A surface that mixes hydrophobic side chains with charged ones asks a binder to cover the former without stranding the latter away from water. That was the problem at this site, formed mainly by helices and a strand of a bacterial type I restriction enzyme R protein N-terminal domain-containing protein. All structures and binding effects described here were computed, not measured.

Target sequence: MFSDFKTKTDLERLGYKIKERDLSLPEENCMNDETYDNIQLFVKLFYSNEEAVKALILTPIFVYIIKLLEDKYSILYEEYIQADDDLRGRCDIIVSRVEDDDTNDTLGDKPLLVIEAKKKTVEEALSQCSAELIALKKLGKEVQYGIISTGDDWIFIEIFPDKNLVYQHNRKFYLSDLRHLVNIIFGILKNG

Starting minibinder, 64 residues: SKFEQAQRVVKFHGKLLKKVYNDKKLEQAADRAVDKIKKAKTDKELNKILDDNMNESLDIINSR

Backbone model:
């Protein structure tokens, strides 16, 4: 189960190492001031609980960003995935571009994984996020980024499956710098 | 399809908001928006329905 991954040692049993470095996140200005203002209307209502992170922070951010993008995107909540007996469970949020056809491929080719971590330590959230990304890679997806969010605090990770490496970005990002945060997420989705 | 994915997002968002605020009006608003998305044919129509649902949700929350 993904929820059994709590430490860096749990990932090392999968042959992965976790390191820290500065990431070159694909930041782009979304060039739409109304988008930032609309997201802020929900952010102002935020109070600290797990569902509020998803309802007032994560969903508004992703809904307003994907409305700016020409391609079709999915936002999946509590999506169950299973790569093997150990790598299985429900994922908080998966965002990806999907093809505009009749196929039932809801995960798409390059899913972005987002974990709500209000009641998790950084190490627990990092271990679980990495396990979920490894599972998506085993399912044939081109995974690159994961995001860990408490609502207020945001940590970006980058996975290199061919090298069995996960890099945690050295810097946290904060909801109080909403424009900067939105630009990073916009860049990740647009270039994904 | 893009419209089916939007229905899933709106529906789940309404459930989350209902749970956060303990208010059935938020889920009911989302369900009405889902019904409108089922009838929409263009990206412009879809984007308006999404905007209207987000604004209605804010109105319900702020009227509490």
């Amino acid at each position: 189960m993904f929820s059994d991954f709590k430490t860096k040692t749990d990932l090392e049993r999968l042959g992965y190492k976790i390191k820290e470095r500065d990431l070159s996140l694909p930041e782009e200005n979304c060039m739409n001031d109304e988008t930032y203002d609309n997201i802020q209307l929900f952010v102002k209502l935020f109070y600290s609980n797990e569902e509020a992170v998803k309802a007032l922070i994560l969903t508004p951010i992703f809904v307003y960003i994907i409305k700016l993008l020409e391609d079709k995107y999915s936002i999946l909540y509590e999506e169950y995935i299973q790569a093997d007996d150990d790598l299985r469970g429900r994922c908080d949020i998966i965002v990806s571009r999907v093809e505009d056809d009749d196929t039932n491929d809801t995960l798409g080719d390059k899913p972005l994984l987002v974990i709500e971590a209000k009641k998790k330590t950084v190490e627990e959230a990092l271990s679980q996020c990495s396990a979920e990304l490894i599972a998506l890679k085993k399912l044939g997806k081109e995974v690159q980024y994961g995001i860990i969010s408490t609502g207020d605090d945001w940590i970006f990770i980058e996975i290199f499956p061919d090298k069995n490496l996960v890099y945690q970005h050295n810097r946290k990002f904060y909801l109080s710098d909403l424009r900067h945060l939105v630009n990073i997420i916009f860049g990740i989705l647009k270039n994904g | 399809s893009k419209f089916e994915q939007a229905q899933r997002v709106v529906k789940f968002h309404g459930k989350l908001l209902k749970k956060v605020y303990n208010d059935k009006k938020l889920e009911q608003a989302a369900d009405r928006a889902v019904d409108k998305i089922k009838k929409a044919k263009t990206d412009k129509e879809l984007n308006k329905i999404l905007d209207d649902n987000m604004n209605e949700s804010l109105d319900i929350i702020n009227s509490r």

The binder met the target through its first and third helices. Each variant made one replacement in the incumbent, the best binder design up to that point, and was compared with it.

## Leucine 17 to alanine

Changing leucine 17 to alanine was predicted to diminish binding greatly. Leu17, in the first helix, had rested against target Ala55, and without it the model could not place the binder reliably. A methyl group was probably too small to fill that space.

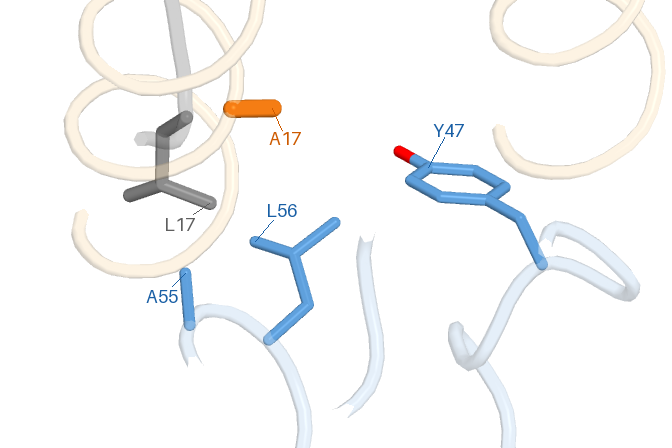
Leucine 17 to alanine, with the old side chain in gray, the new one in orange, and target Tyr47, Ala55 and Leu56 in blue. Dashes in these pictures mark polar contacts in a single prediction; some don't hold up in repeat predictions, and the text doesn't count them.

## Leucine 17 to glutamate

The replacement of leucine 17 to glutamate ranked far lower and gave no dependable complex. Glutamate offered more bulk than alanine but would have brought a charge near target Ala55. Together, these variants suggested a need for both size and nonpolar character.

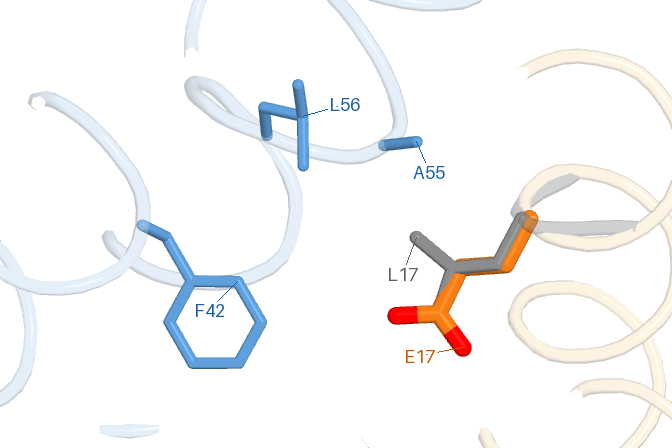
Leucine 17 to glutamate, overlaid on the earlier pose beside target Phe42, Ala55 and Leu56.

## Histidine 13 to tryptophan

Taking histidine 13 to tryptophan made the design much less likely to bind, by the model. This first-helix histidine had touched target Ala55 and Thr59 and hydrogen-bonded to the Ala55 backbone. The variant's placement was uncertain, perhaps because the larger ring could neither fit nor preserve that bond.

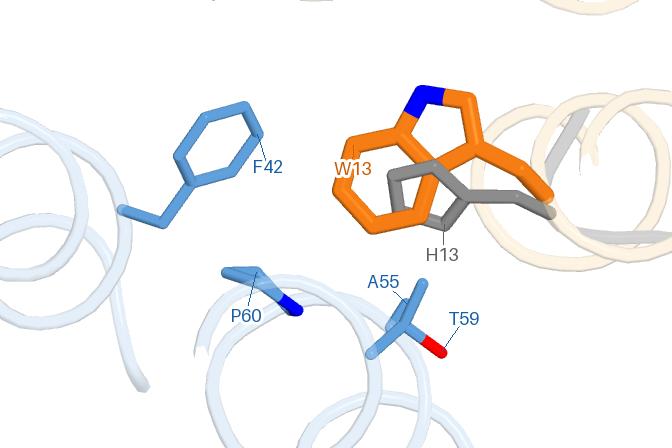
Histidine 13 to tryptophan, superimposed on the earlier pose with target Ala55, Thr59 and Pro60.

## Leucine 58 to methionine

In the third helix, changing leucine 58 to methionine was expected to reduce affinity sharply. Leu58 had lain against target Leu41 and Phe42, whereas the variant found no convincing arrangement. Since both side chains are hydrophobic, leucine's branched, less flexible shape may have mattered.

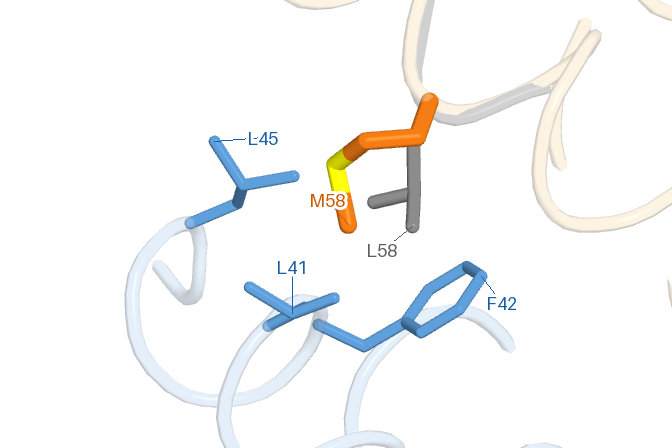
Leucine 58 to methionine, overlaid on the earlier pose near target Leu41, Phe42 and Leu45.

## Serine 1 to aspartate

At the binder's amino terminus, serine 1 to aspartate ranked far lower. Ser1 had only grazed target Asp100 and Asp101, and Asp1 made no consistent contact. Repulsion between carboxylates was plausible, although such faint contacts hardly explained so large a drop.

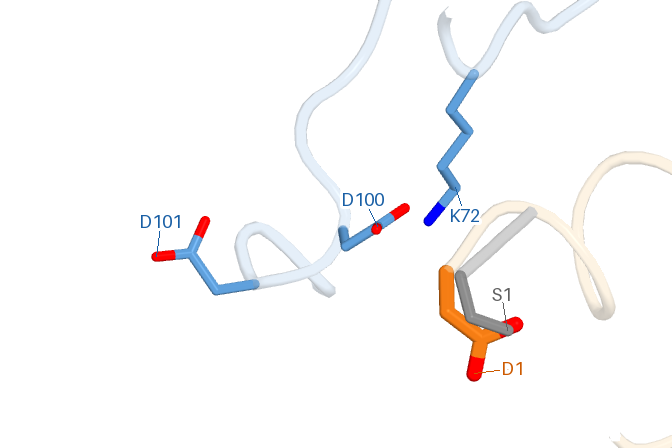
Serine 1 to aspartate, with target Lys72, Asp100 and Asp101.

## Valine 9 to isoleucine

Changing valine 9 to isoleucine was predicted to boost binding, and this variant became the incumbent. From the first helix, Val9 had contacted Ile75 and Tyr77 on the target strand. Ile9 kept only Ile75, and binder Arg8 lost its salt bridge to target Glu79. The contacts did not explain the gain, though the extra carbon may have buried more nonpolar surface.

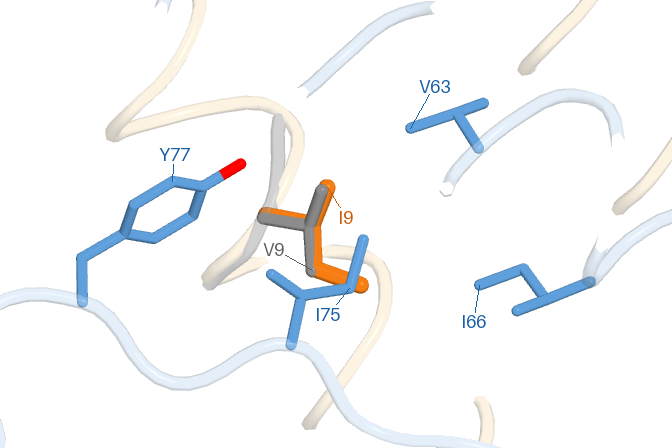
Valine 9 to isoleucine, among target Val63, Ile66, Ile75 and Tyr77.

## Isoleucine 9 to leucine

The variant taking isoleucine 9 to leucine ranked higher and was carried forward. Leu9 reached target Tyr77 as well as Ile75, suggesting that a branch farther from the backbone fitted better. Binder Phe12, Leu16 and Val20 gained contacts with target Glu78, Glu51 and Ala52, respectively, while binder Leu50 parted from target Lys67.

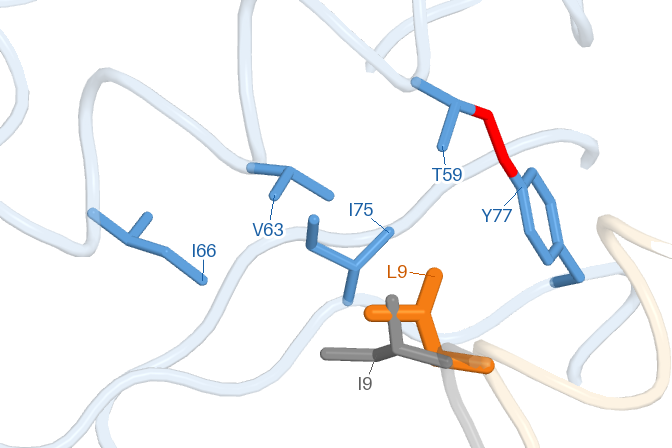
Isoleucine 9 to leucine, with target Thr59, Val63, Ile66, Ile75 and Tyr77.

## Phenylalanine 12 to glutamine

Switching phenylalanine 12 to glutamine was expected to reduce affinity substantially. The first-helix ring had spanned target Tyr77 and Glu78, but Gln12 met only Tyr77, and binder Leu16 lost touch with target Ala55. A flexible amide apparently could not stand in for a broad aromatic face.

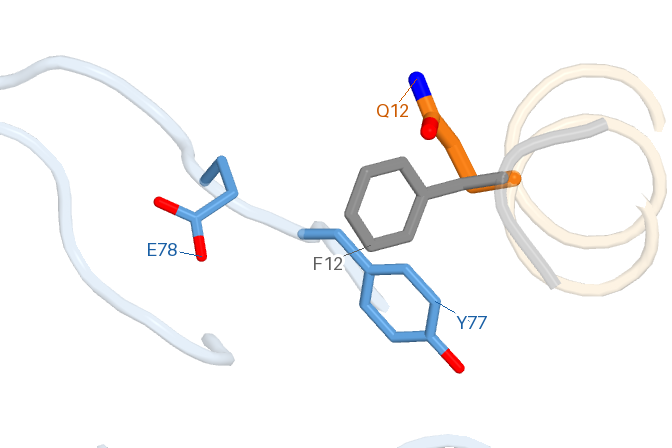
Phenylalanine 12 to glutamine, beside target Tyr77 and Glu78.

## Methionine 54 to glutamine

By the model, changing methionine 54 to glutamine left the design far less likely to bind. Met54, in the third helix, had nestled against target Phe42, Pro60 and Tyr64, and no trustworthy pose emerged for the variant. The side chains are similar in length, so the likely cost was burying a polar amide on a hydrophobic patch.

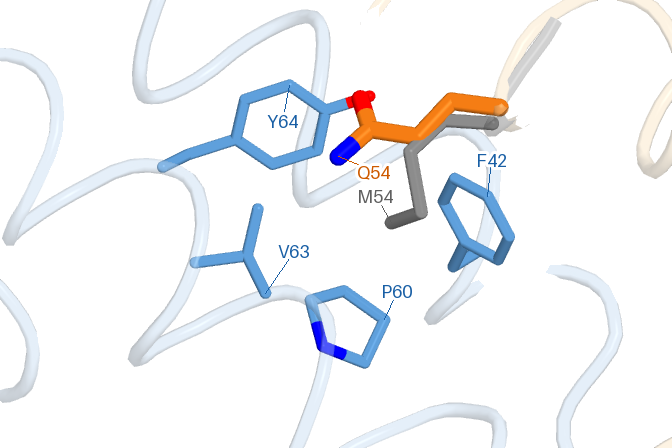
Methionine 54 to glutamine, laid over the earlier pose with target Phe42, Pro60, Val63 and Tyr64.

## Aspartate 51 to glycine

The replacement of aspartate 51 to glycine was predicted to diminish binding severely. Asp51 had formed a salt bridge with target Lys67. Gly51 held no lasting contact, and the binder adopted a different pose. Both the missing charge and a more flexible third helix could have contributed.

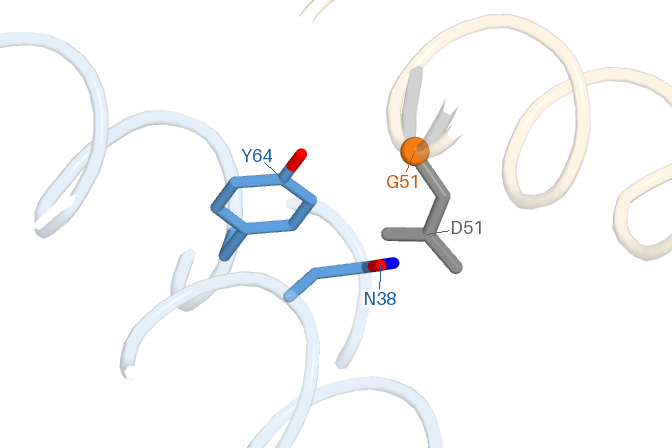
Aspartate 51 to glycine, with the old binder laid onto the new pose near target Asn38 and Tyr64.

## Phenylalanine 12 to arginine

With phenylalanine 12 changed to arginine, the design ranked far lower. Arg12 retained target Tyr77 but lost Glu78, despite their opposite charges. As the pose shifted, binder Leu9 gained target Val63 and binder Leu16 lost target Glu51. As with glutamine, the absent ring seemed the likeliest cause.

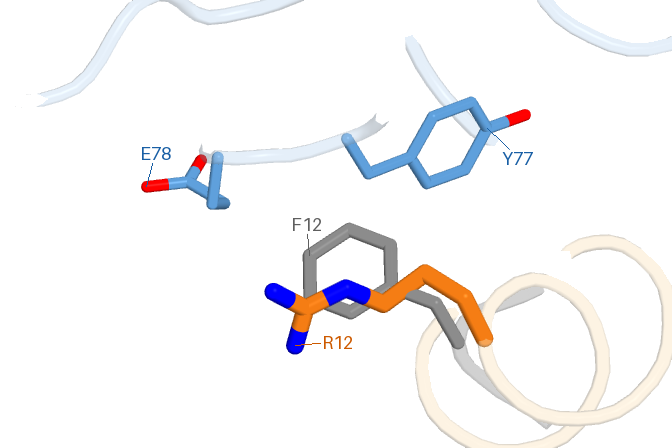
Phenylalanine 12 to arginine, next to target Tyr77 and Glu78.

## Phenylalanine 12 to tyrosine

Changing phenylalanine 12 to tyrosine was expected to enhance affinity, making this the new incumbent. Tyr12 preserved the contacts with target Tyr77 and Glu78, reached Thr59 and hydrogen-bonded to Glu78. Keeping the ring while adding a hydroxyl appeared to suit this partly aromatic, partly acidic patch.

The pose also moved. Binder Lys2 settled against target Lys67, hydrogen-bonding to that residue's backbone and, through its own backbone, to target Asp71. Binder Leu9, Leu16 and Leu17 lost their respective contacts with target Ile75, Glu51 and Ala55.

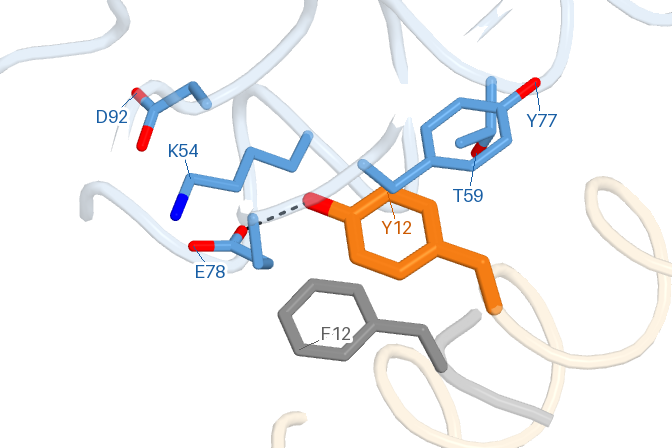
Phenylalanine 12 to tyrosine, with target Thr59, Tyr77 and Glu78.

## Alanine 6 to proline

Taking alanine 6 to proline left predicted binding about the same, so the incumbent kept alanine. Ala6, early in the first helix, had brushed target Ile66, whereas Pro6 leaned on target Asp101. Binder Glu4 gained a backbone hydrogen bond with that aspartate and a contact with target Asp102, and binder Gln5 hydrogen-bonded to target Ser74. Binder Lys2, however, lost its links to target Lys67 and Asp71. The gains and losses may have cancelled.

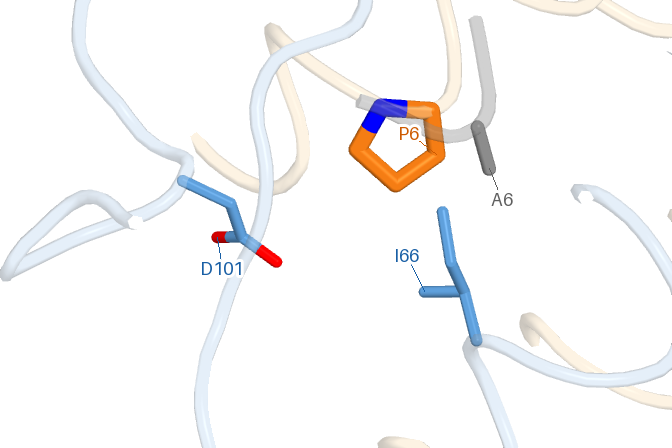
Alanine 6 to proline, near target Ile66 and Asp101.

## Leucine 9 to aspartate

The change of leucine 9 to aspartate made binding much less likely, by the model. In the incumbent, Leu9 sat among target Thr59, Phe62, Val63, Ile66 and Tyr77. The variant could not be positioned with confidence, probably because a carboxylate would shed water there without finding a countercharge.

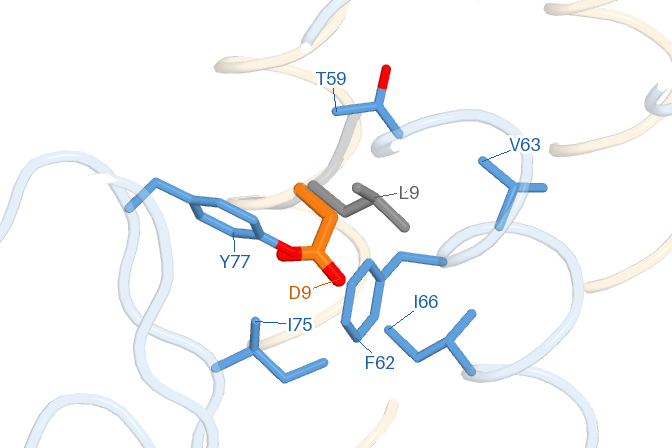
Leucine 9 to aspartate, overlaid on the earlier pose among target Phe62, Val63, Ile66 and Tyr77.

## Aspartate 51 to histidine

The variant changing aspartate 51 to histidine ranked far lower. His51 traded the salt bridge with target Lys67 for contact and a hydrogen bond with target Tyr64. In the shifted pose, binder Lys2 left target Lys67 and Asp71 to pair with Asp100, and binder Gln5 gained interactions with target Ser74 and Leu76. Glycine and histidine both sacrificed the Lys67 bridge, which pointed to the value of a negative charge here.

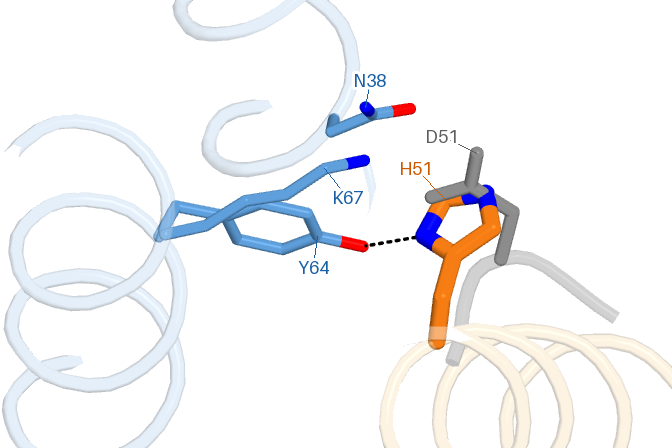
Aspartate 51 to histidine, with target Asn38, Tyr64 and Lys67.

## The resulting design

The best design carried two replacements relative to the start, valine 9 to leucine (by way of isoleucine) and phenylalanine 12 to tyrosine. It ranked far higher than the starting binder, and its interface was predicted with confidence.

Final sequence: SKFEQAQRLVKYHGKLLKKVYNDKKLEQAADRAVDKIKKAKTDKELNKILDDNMNESLDIINSR

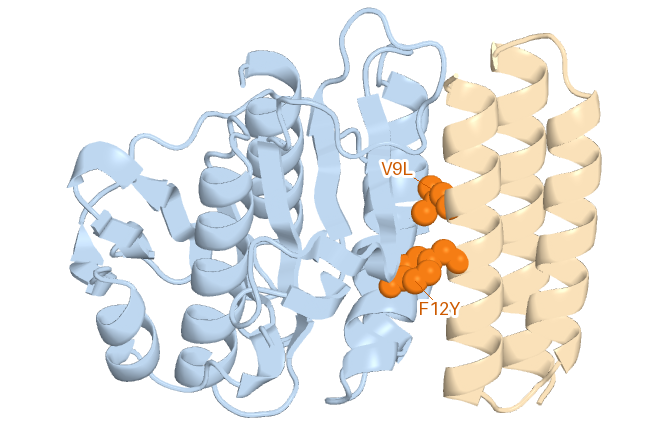
The whole final complex, with the target in pale blue, the binder in pale orange, and the changed side chains, Leu9 and Tyr12, as orange spheres.

## What the predictions favored

On the binder's first helix, the predictions favored leucine at position 9, in the hydrophobic patch around target Phe62, Val63 and Ile66. They preferred an aromatic ring at 12, best of all tyrosine with its hydrogen bond to target Glu78. At 13 they favored keeping histidine, which in the final model hydrogen-bonded to target Thr59 and the Ala55 backbone. Leucine was also preferred at 17, although that was tested before its target contact lapsed.

On the third helix, they favored hydrophobic Met54 and Leu58 around target Phe42, and acidic Asp51 opposite target Lys67. The changes to avoid, by the model, were charge at 9 or 17, a small side chain at 17, a bulky one at 13, a polar amide at 54, and loss of the ring at 12 or the acid at 51. Even methionine at 58 and aspartate at the amino terminus were strongly disfavored. The predicted gains came from small adjustments that preserved the chemical character of an existing contact.